Mutating an antibody Fv against a pentatricopeptide repeat protein

The target is a pentatricopeptide repeat-containing protein from Pentapetalae, possibly a single domain: MISEHGIVPTLQHYGCMVDLMGRAGLLGEALELIKRMPVELNDVVWRSLLSACKVHHDLEIGVIAAKNLFQLSSQNLSDYVVLSNMYVRAQRSDDVARTRIAMARKGFNQTPGFS

The starting Fv, numbered sequentially along each chain (H: marks heavy, L: light, and target residues go unprefixed): VH: QVQLQQSGADLVRPGASVKLSCTASGFTSTSLSIHWVKQRPEQGLEWIGRIYLRSGSTKYAPKFQDKATLTADTSSNTAYLQLSSLTSEDTAVYYCGRFLVLSSWGQGTTLTVSS VL: DIVMTQSQKLMSTSVGDRVSITCKASQIVKFSVAWYQQKPGQSPKPLIYLGDNRYTGVPDRFTGSGSGTDFTLTINNVQSDDLADYFCLQALQPPYTFGAGTKLELK

All structures and outcomes here are computed predictions, not assay results.

1. The first round makes L:L50I + L:L92F. In CDR-L2, L:L50 packs against V63 and K67 and hydrogen-bonds to K67 through its backbone; in CDR-L3, the L:L92 backbone bonds to K35. The predicted outcome is a loss of affinity, so the starting design remains the incumbent. Phenylalanine adds packing on K35, but L:I50 and L:N53 lose their bonds to K67, which probably outweighs it.

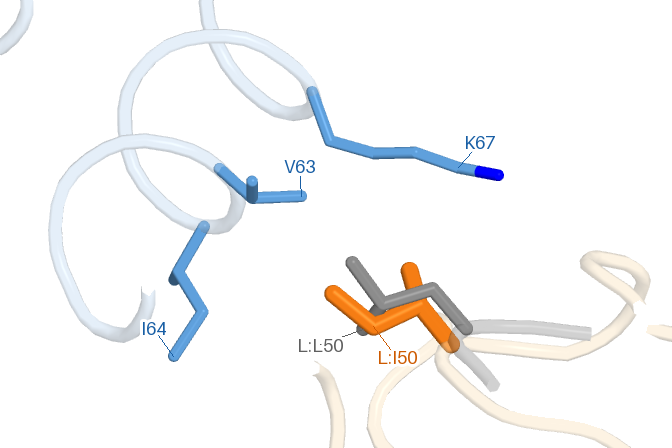
L:L50I beside V63, I64 and K67, with the old side chain gray, the new one orange and target residues blue. Only one of the repeated predictions is pictured each time, with dashes for its possible hydrogen bonds; the text goes by what most predictions agree on, which may be fewer bonds.

2. H:R98A + L:L50F replaces the CDR-H3 arginine that pairs with E60 and the leucine on V63 and K67. The model expects greatly diminished binding. No reliable pose emerges. Alanine cannot form the salt bridge and phenylalanine may crowd the helix, but their effects cannot be separated.

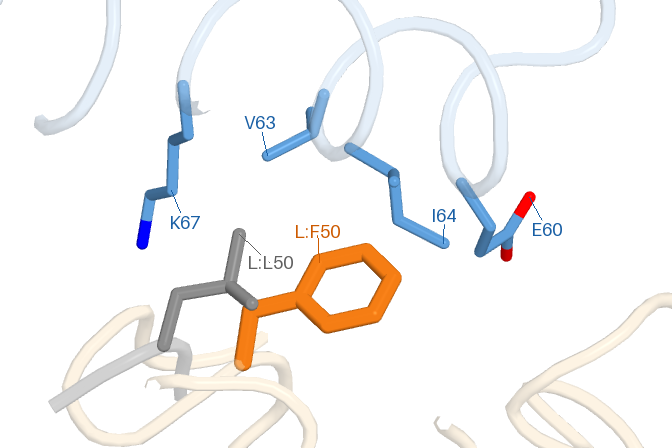
L:L50F with E60, V63, I64 and K67.

3. H:Y52L + L:L50V changes the CDR-H2 tyrosine resting on G28 and, again, the leucine on V63 and K67. Predicted binding falls sharply. The complex is too uncertain to read, though both smaller side chains may leave surface uncovered.

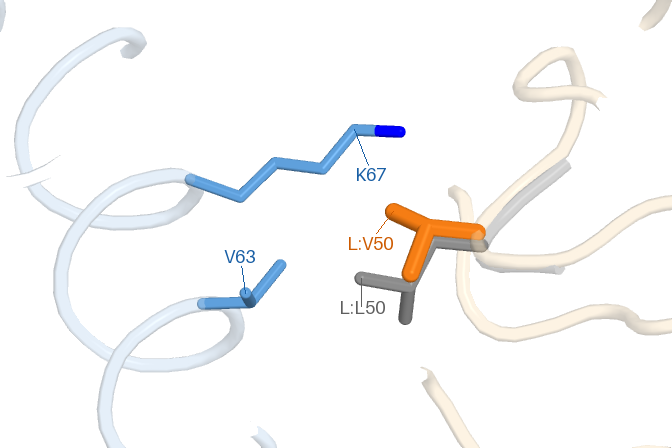
L:L50V near V63 and K67, overlaid on the earlier design's pose.

4. H:Y52F + H:S57K alters CDR-H2, where the tyrosine lies on G28 and the serine grazes E29. The modelled interaction is essentially unaffected, and the incumbent stays. Phenylalanine covers G28, E29 and E32, suggesting that the hydroxyl is dispensable. Lysine, despite its complementary charge, still only grazes E29.

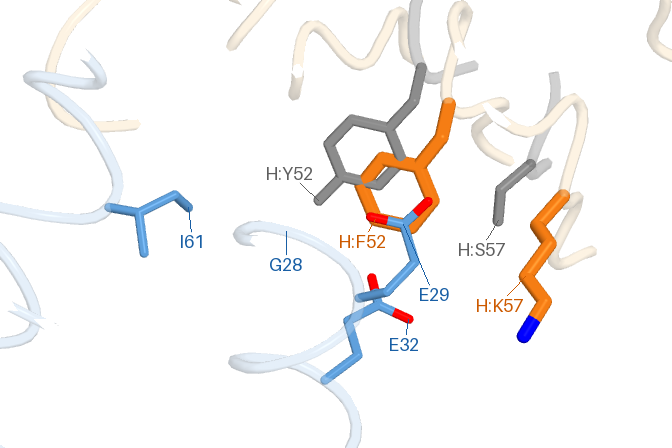
H:Y52F + H:S57K with G28, E29, E32 and I61.

5. H:S29N + L:F31I replaces a CDR-H1 serine at the fringe of H56, H57 and D58, and the CDR-L1 ring lying across K67, N68 and Q71. The variant is predicted to perform far worse than the incumbent. Its placement is uncertain; losing the broad aromatic face is a plausible cause.

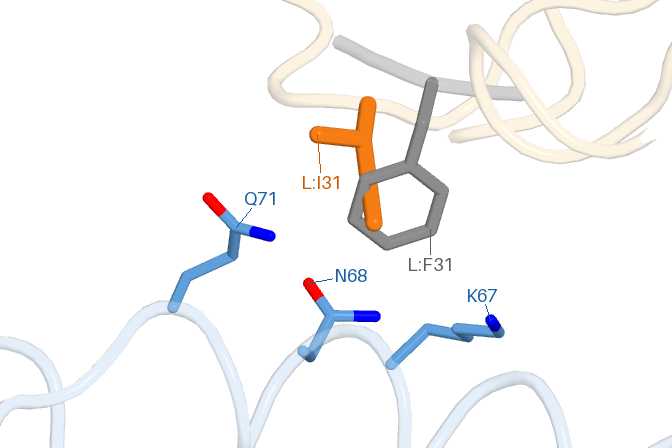
L:F31I with K67, N68 and Q71.

6. H:Y52Q + H:V101Y changes the ring on G28 and a CDR-H3 valine that packs against L59, E60 and V63 while its backbone bonds to R92. The prediction is a large loss of affinity. There is no dependable pose to inspect, but tyrosine may be too bulky for the valine's site.

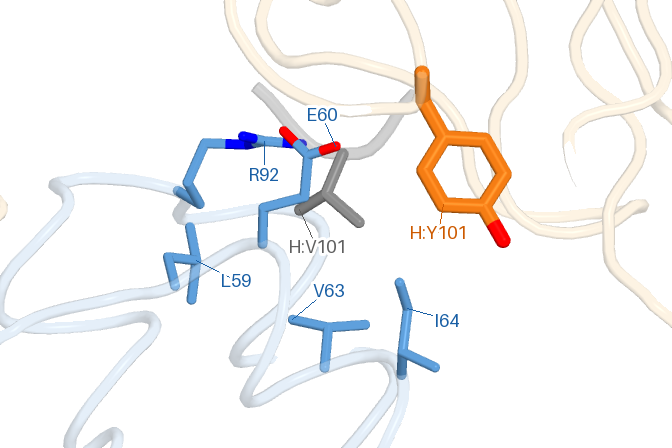
H:V101Y near L59, E60, V63, I64 and R92, overlaid on the earlier design's pose.

7. H:V101G + L:L50I changes two residues that both rest on V63. Binding is expected to be much diminished. No convincing complex forms. Since L:L50I retained a pose in round 1, suspicion falls on glycine, which removes the valine's packing and may loosen the loop.

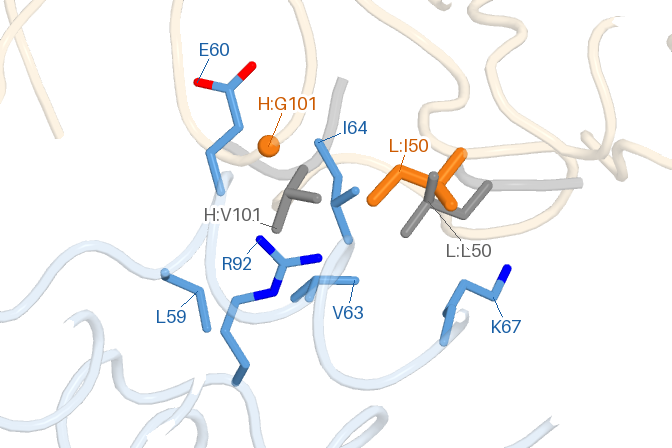
L:L50I + H:V101G with L59, E60, V63, I64, K67 and R92.

8. H:S31F + L:Y49L replaces the CDR-H1 serine bonded to D58 and a framework tyrosine bonded to Y87 and D95. Computed binding drops steeply. The pose is unresolved, but neither new side chain can hydrogen-bond, a likely handicap against these polar partners.

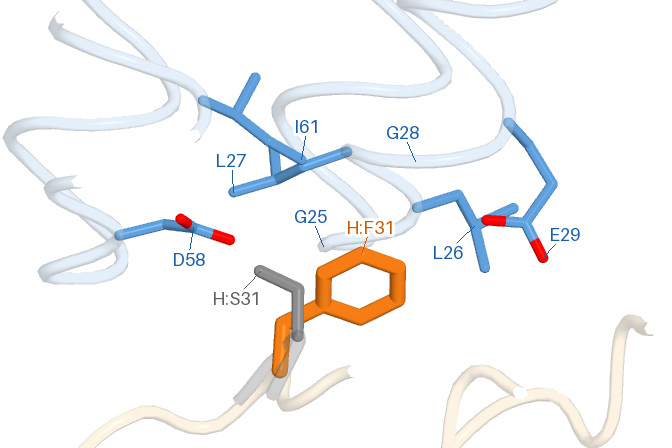
H:S31F with G25, L26, L27, G28, E29, D58 and I61.

9. H:T30P + L:S32D changes a CDR-H1 threonine that brushes G25 and H56, and a CDR-L1 serine with no lasting contact. The predicted interaction benefits, and this variant becomes the incumbent. Proline packs against H56 and may stiffen its loop, while aspartate brings a complementary charge just within reach of K35. Either could contribute.

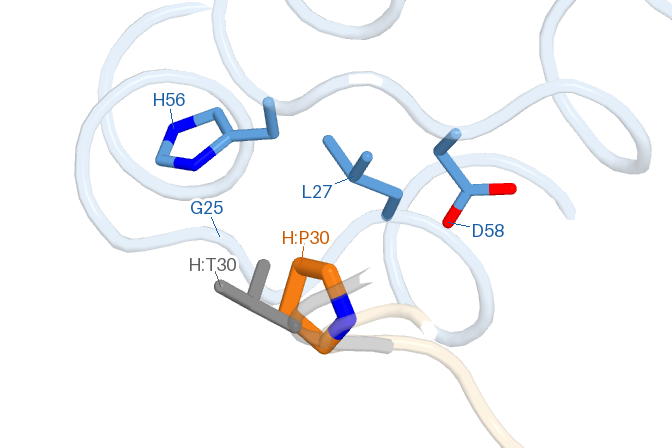
H:T30P with G25, L27, H56 and D58.

10. H:L102I + L:Y55K replaces a CDR-H3 leucine packed against E60 and a CDR-L2 tyrosine that skims R92. The variant is predicted to perform on par with the incumbent and is set aside. Isoleucine only brushes L59 and E60, and lysine finds no partner, so the contacts given up appear minor.

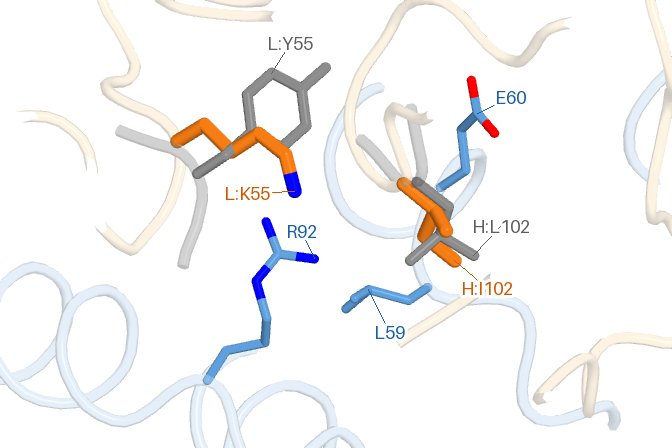
H:L102I + L:Y55K with L59, E60 and R92.

11. H:L102G + L:Y49R removes the same leucine from E60 and replaces the framework tyrosine, now bonded to R92 and D95. The predicted outcome is a loss of affinity. Glycine scarcely reaches E60, and arginine sits near the like-charged R92. H:V101 also leaves V63, and L:N53 loses its K67 bond. Repulsion and thinner packing probably combine.

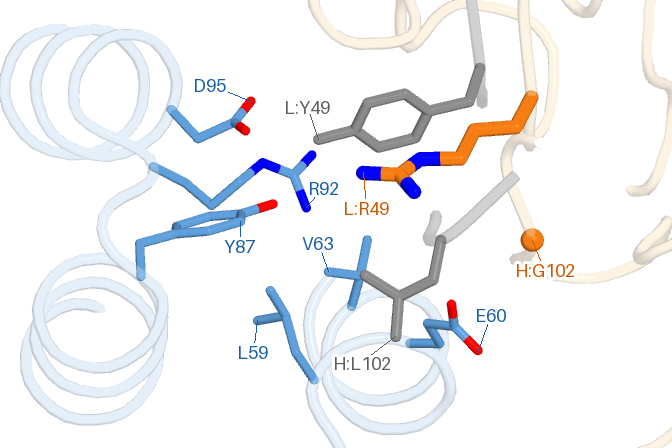
L:Y49R + H:L102G with L59, E60, V63, Y87, R92 and D95.

12. H:F27T + H:Y52R changes a CDR-H1 residue marginally touching H57 and the tyrosine that now covers G28, E29 and E32, bonding to E32 and the G28 backbone. The model expects roughly unaltered binding, and the incumbent stands. Threonine makes no stable contact. Arginine keeps the G28 bond and forms a salt bridge with E32, perhaps offsetting the loss of the H:S55 bond to E29.

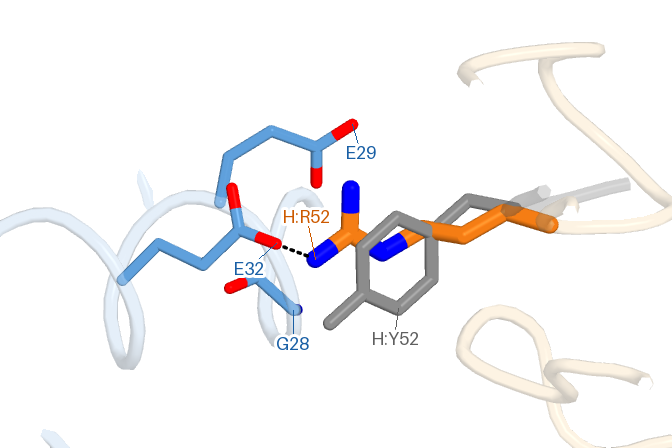
H:Y52R with G28, E29 and E32.

13. H:R50E + H:Y52H replaces two CDR-H2 partners of E32, the salt-bridging arginine and the tyrosine. Predicted binding goes down sharply. The pose shifts, neither new residue holds the target, and H:S55 releases E29. A glutamate facing this acidic patch is probably repelled.

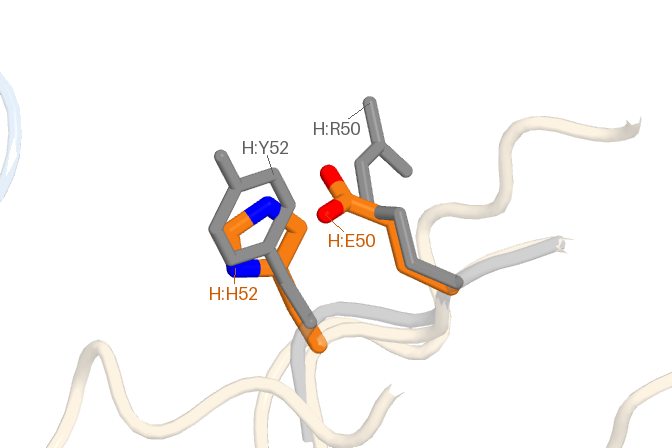
H:Y52H + H:R50E, with the old binder overlaid on the new pose and no target residue near enough to draw.

14. H:V101I + L:D32S alters the valine on L59, E60, V63 and R92, and reverts the aspartate near K35. The modelled interaction suffers. Isoleucine keeps E60 and V63 but loses L59 and the backbone bond to R92, while serine does not reach K35. Either loss could be responsible.

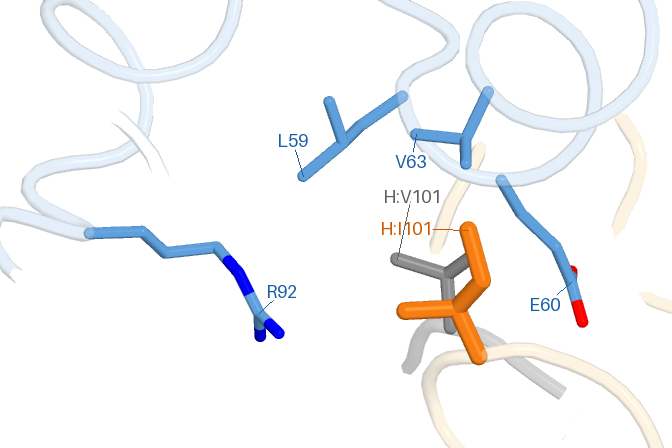
H:V101I with L59, E60, V63 and R92.

15. H:F99G + L:N53D changes a CDR-H3 phenylalanine without a stable contact and a CDR-L2 asparagine bonded to K67 and D95. The variant is predicted to outperform the incumbent and replaces it. Aspartate forms a salt bridge with K67, and glycine lightly touches E60. H:L100 gains packing on L31, H:V101 leaves V63, and H:S31 trades D58 for E29 and the G28 backbone. Both charge pairing and a resettled CDR-H3 may help.

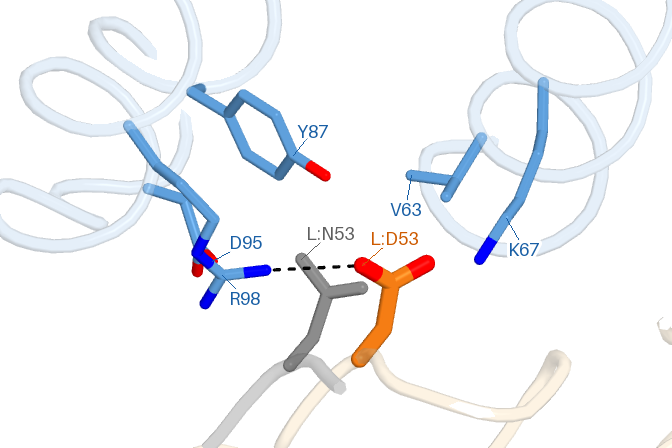
L:N53D with the target's V63, K67, Y87, D95 and R98.

16. H:S55E + L:L92T replaces the CDR-H2 serine bonded to E29 and the leucine that now just brushes K35. The prediction is a large loss of affinity. Threonine's contact is equally faint. Glutamate packs on L26 but lies near E29, and H:S31 returns to D58, losing its bonds to L27, G28 and E29. Repulsion between the glutamates is the likeliest explanation.

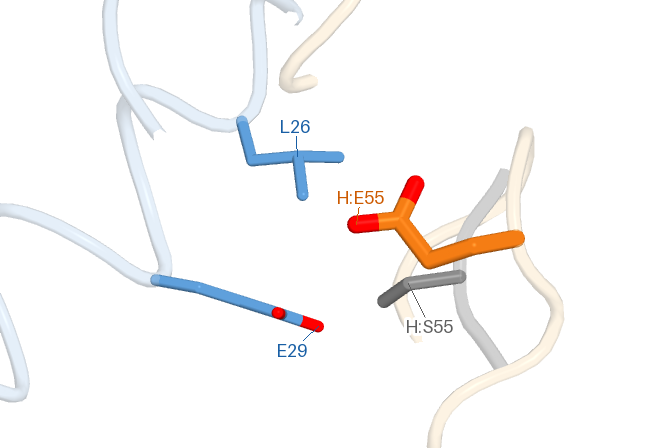
H:S55E with L26 and E29.

17. H:V101L + L:G51A changes the valine, now packed only against E60, and a CDR-L2 glycine with no steady contact. The model expects improved binding, and both mutations enter the incumbent. Leucine reaches I64 as well as E60, and H:R98 gains packing on E60. Extra reach without tyrosine's bulk or isoleucine's branch near the backbone may suit this site. Alanine gains no contact, so any contribution is presumably indirect.

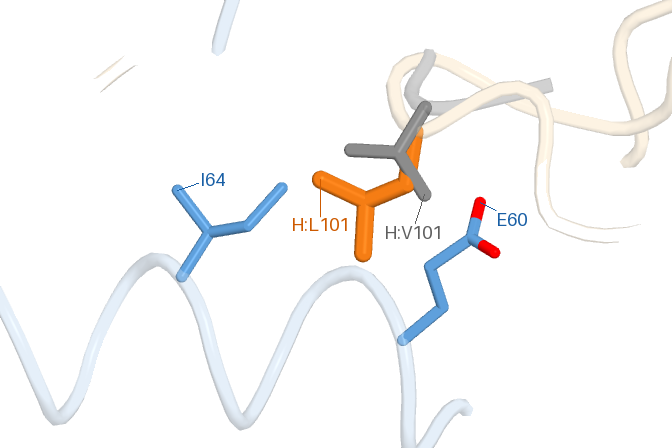
H:V101L with E60 and I64.

18. H:L100W + L:L92D replaces the CDR-H3 leucine on L31 and E32 and the CDR-L3 leucine grazing K35. Predicted binding stays about level, and the incumbent is kept. Tryptophan extends to K35, I61 and I64 and bonds to E60 through its backbone, while aspartate pairs with K35. However, H:L101 and H:R98 lose their packing, so the new contacts seem to displace old ones.

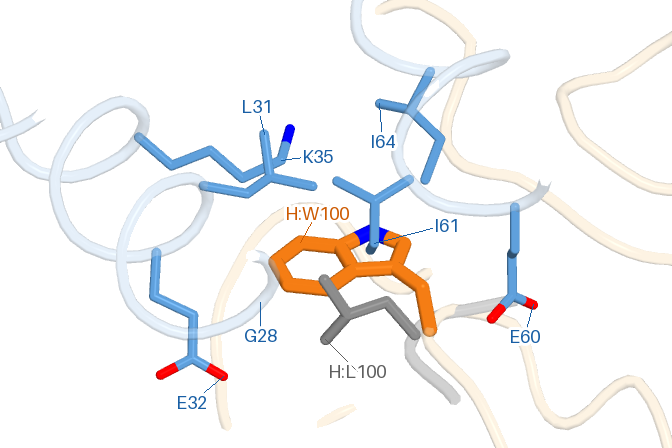
H:L100W with G28, L31, E32, K35, E60, I61 and I64.

The best design, from round 17, carries H:T30P + H:F99G + H:V101L + L:S32D + L:G51A + L:N53D and is predicted to bind far better than the start, in a confidently modelled pose: VH: QVQLQQSGADLVRPGASVKLSCTASGFTSPSLSIHWVKQRPEQGLEWIGRIYLRSGSTKYAPKFQDKATLTADTSSNTAYLQLSSLTSEDTAVYYCGRGLLLSSWGQGTTLTVSS VL: DIVMTQSQKLMSTSVGDRVSITCKASQIVKFDVAWYQQKPGQSPKPLIYLADDRYTGVPDRFTGSGSGTDFTLTINNVQSDDLADYFCLQALQPPYTFGAGTKLELK

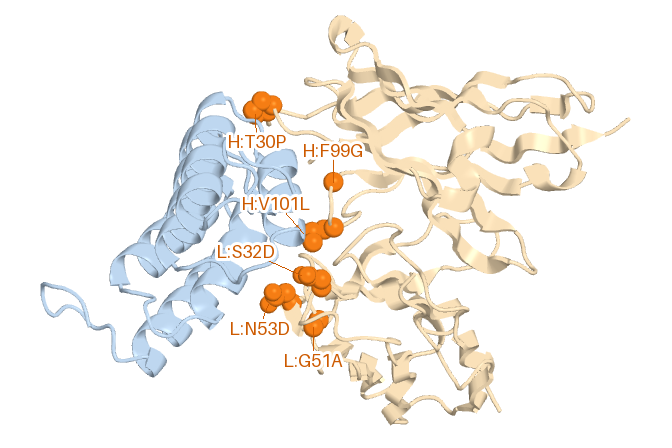
The final complex, with the target pale blue, the binder pale orange and mutated side chains as orange spheres.

The predictions favor a binder that matches the target's separate patches of charge, although paired mutations leave individual contributions uncertain. On the acidic side, H:R50 pairs with E32 and H:R98 with E60, while the small hydroxyl side chains of H:S31 and H:S55 bond to E29. Position H:52 accepts tyrosine, phenylalanine or arginine over G28. The target's lysines suit aspartates: L:D52 and L:D53 at K67, and L:D32, which forms a salt bridge with K35 in the final model.

For packing, the predictions favor leucines at H:100, H:101 and L:50, covering L31, I64 and neighboring side chains, along with an aromatic ring at L:31 across K67, N68 and Q71. Proline at H:30 fits against G25 and H56, and glycine at H:99 accompanies the improved CDR-H3. They weigh against acids facing E29 or E32, arginine in place of L:Y49 beside R92, replacement of L:L50, and glycine or tyrosine at H:101. Added bulk brings no predicted gain where it costs neighboring residues their contacts.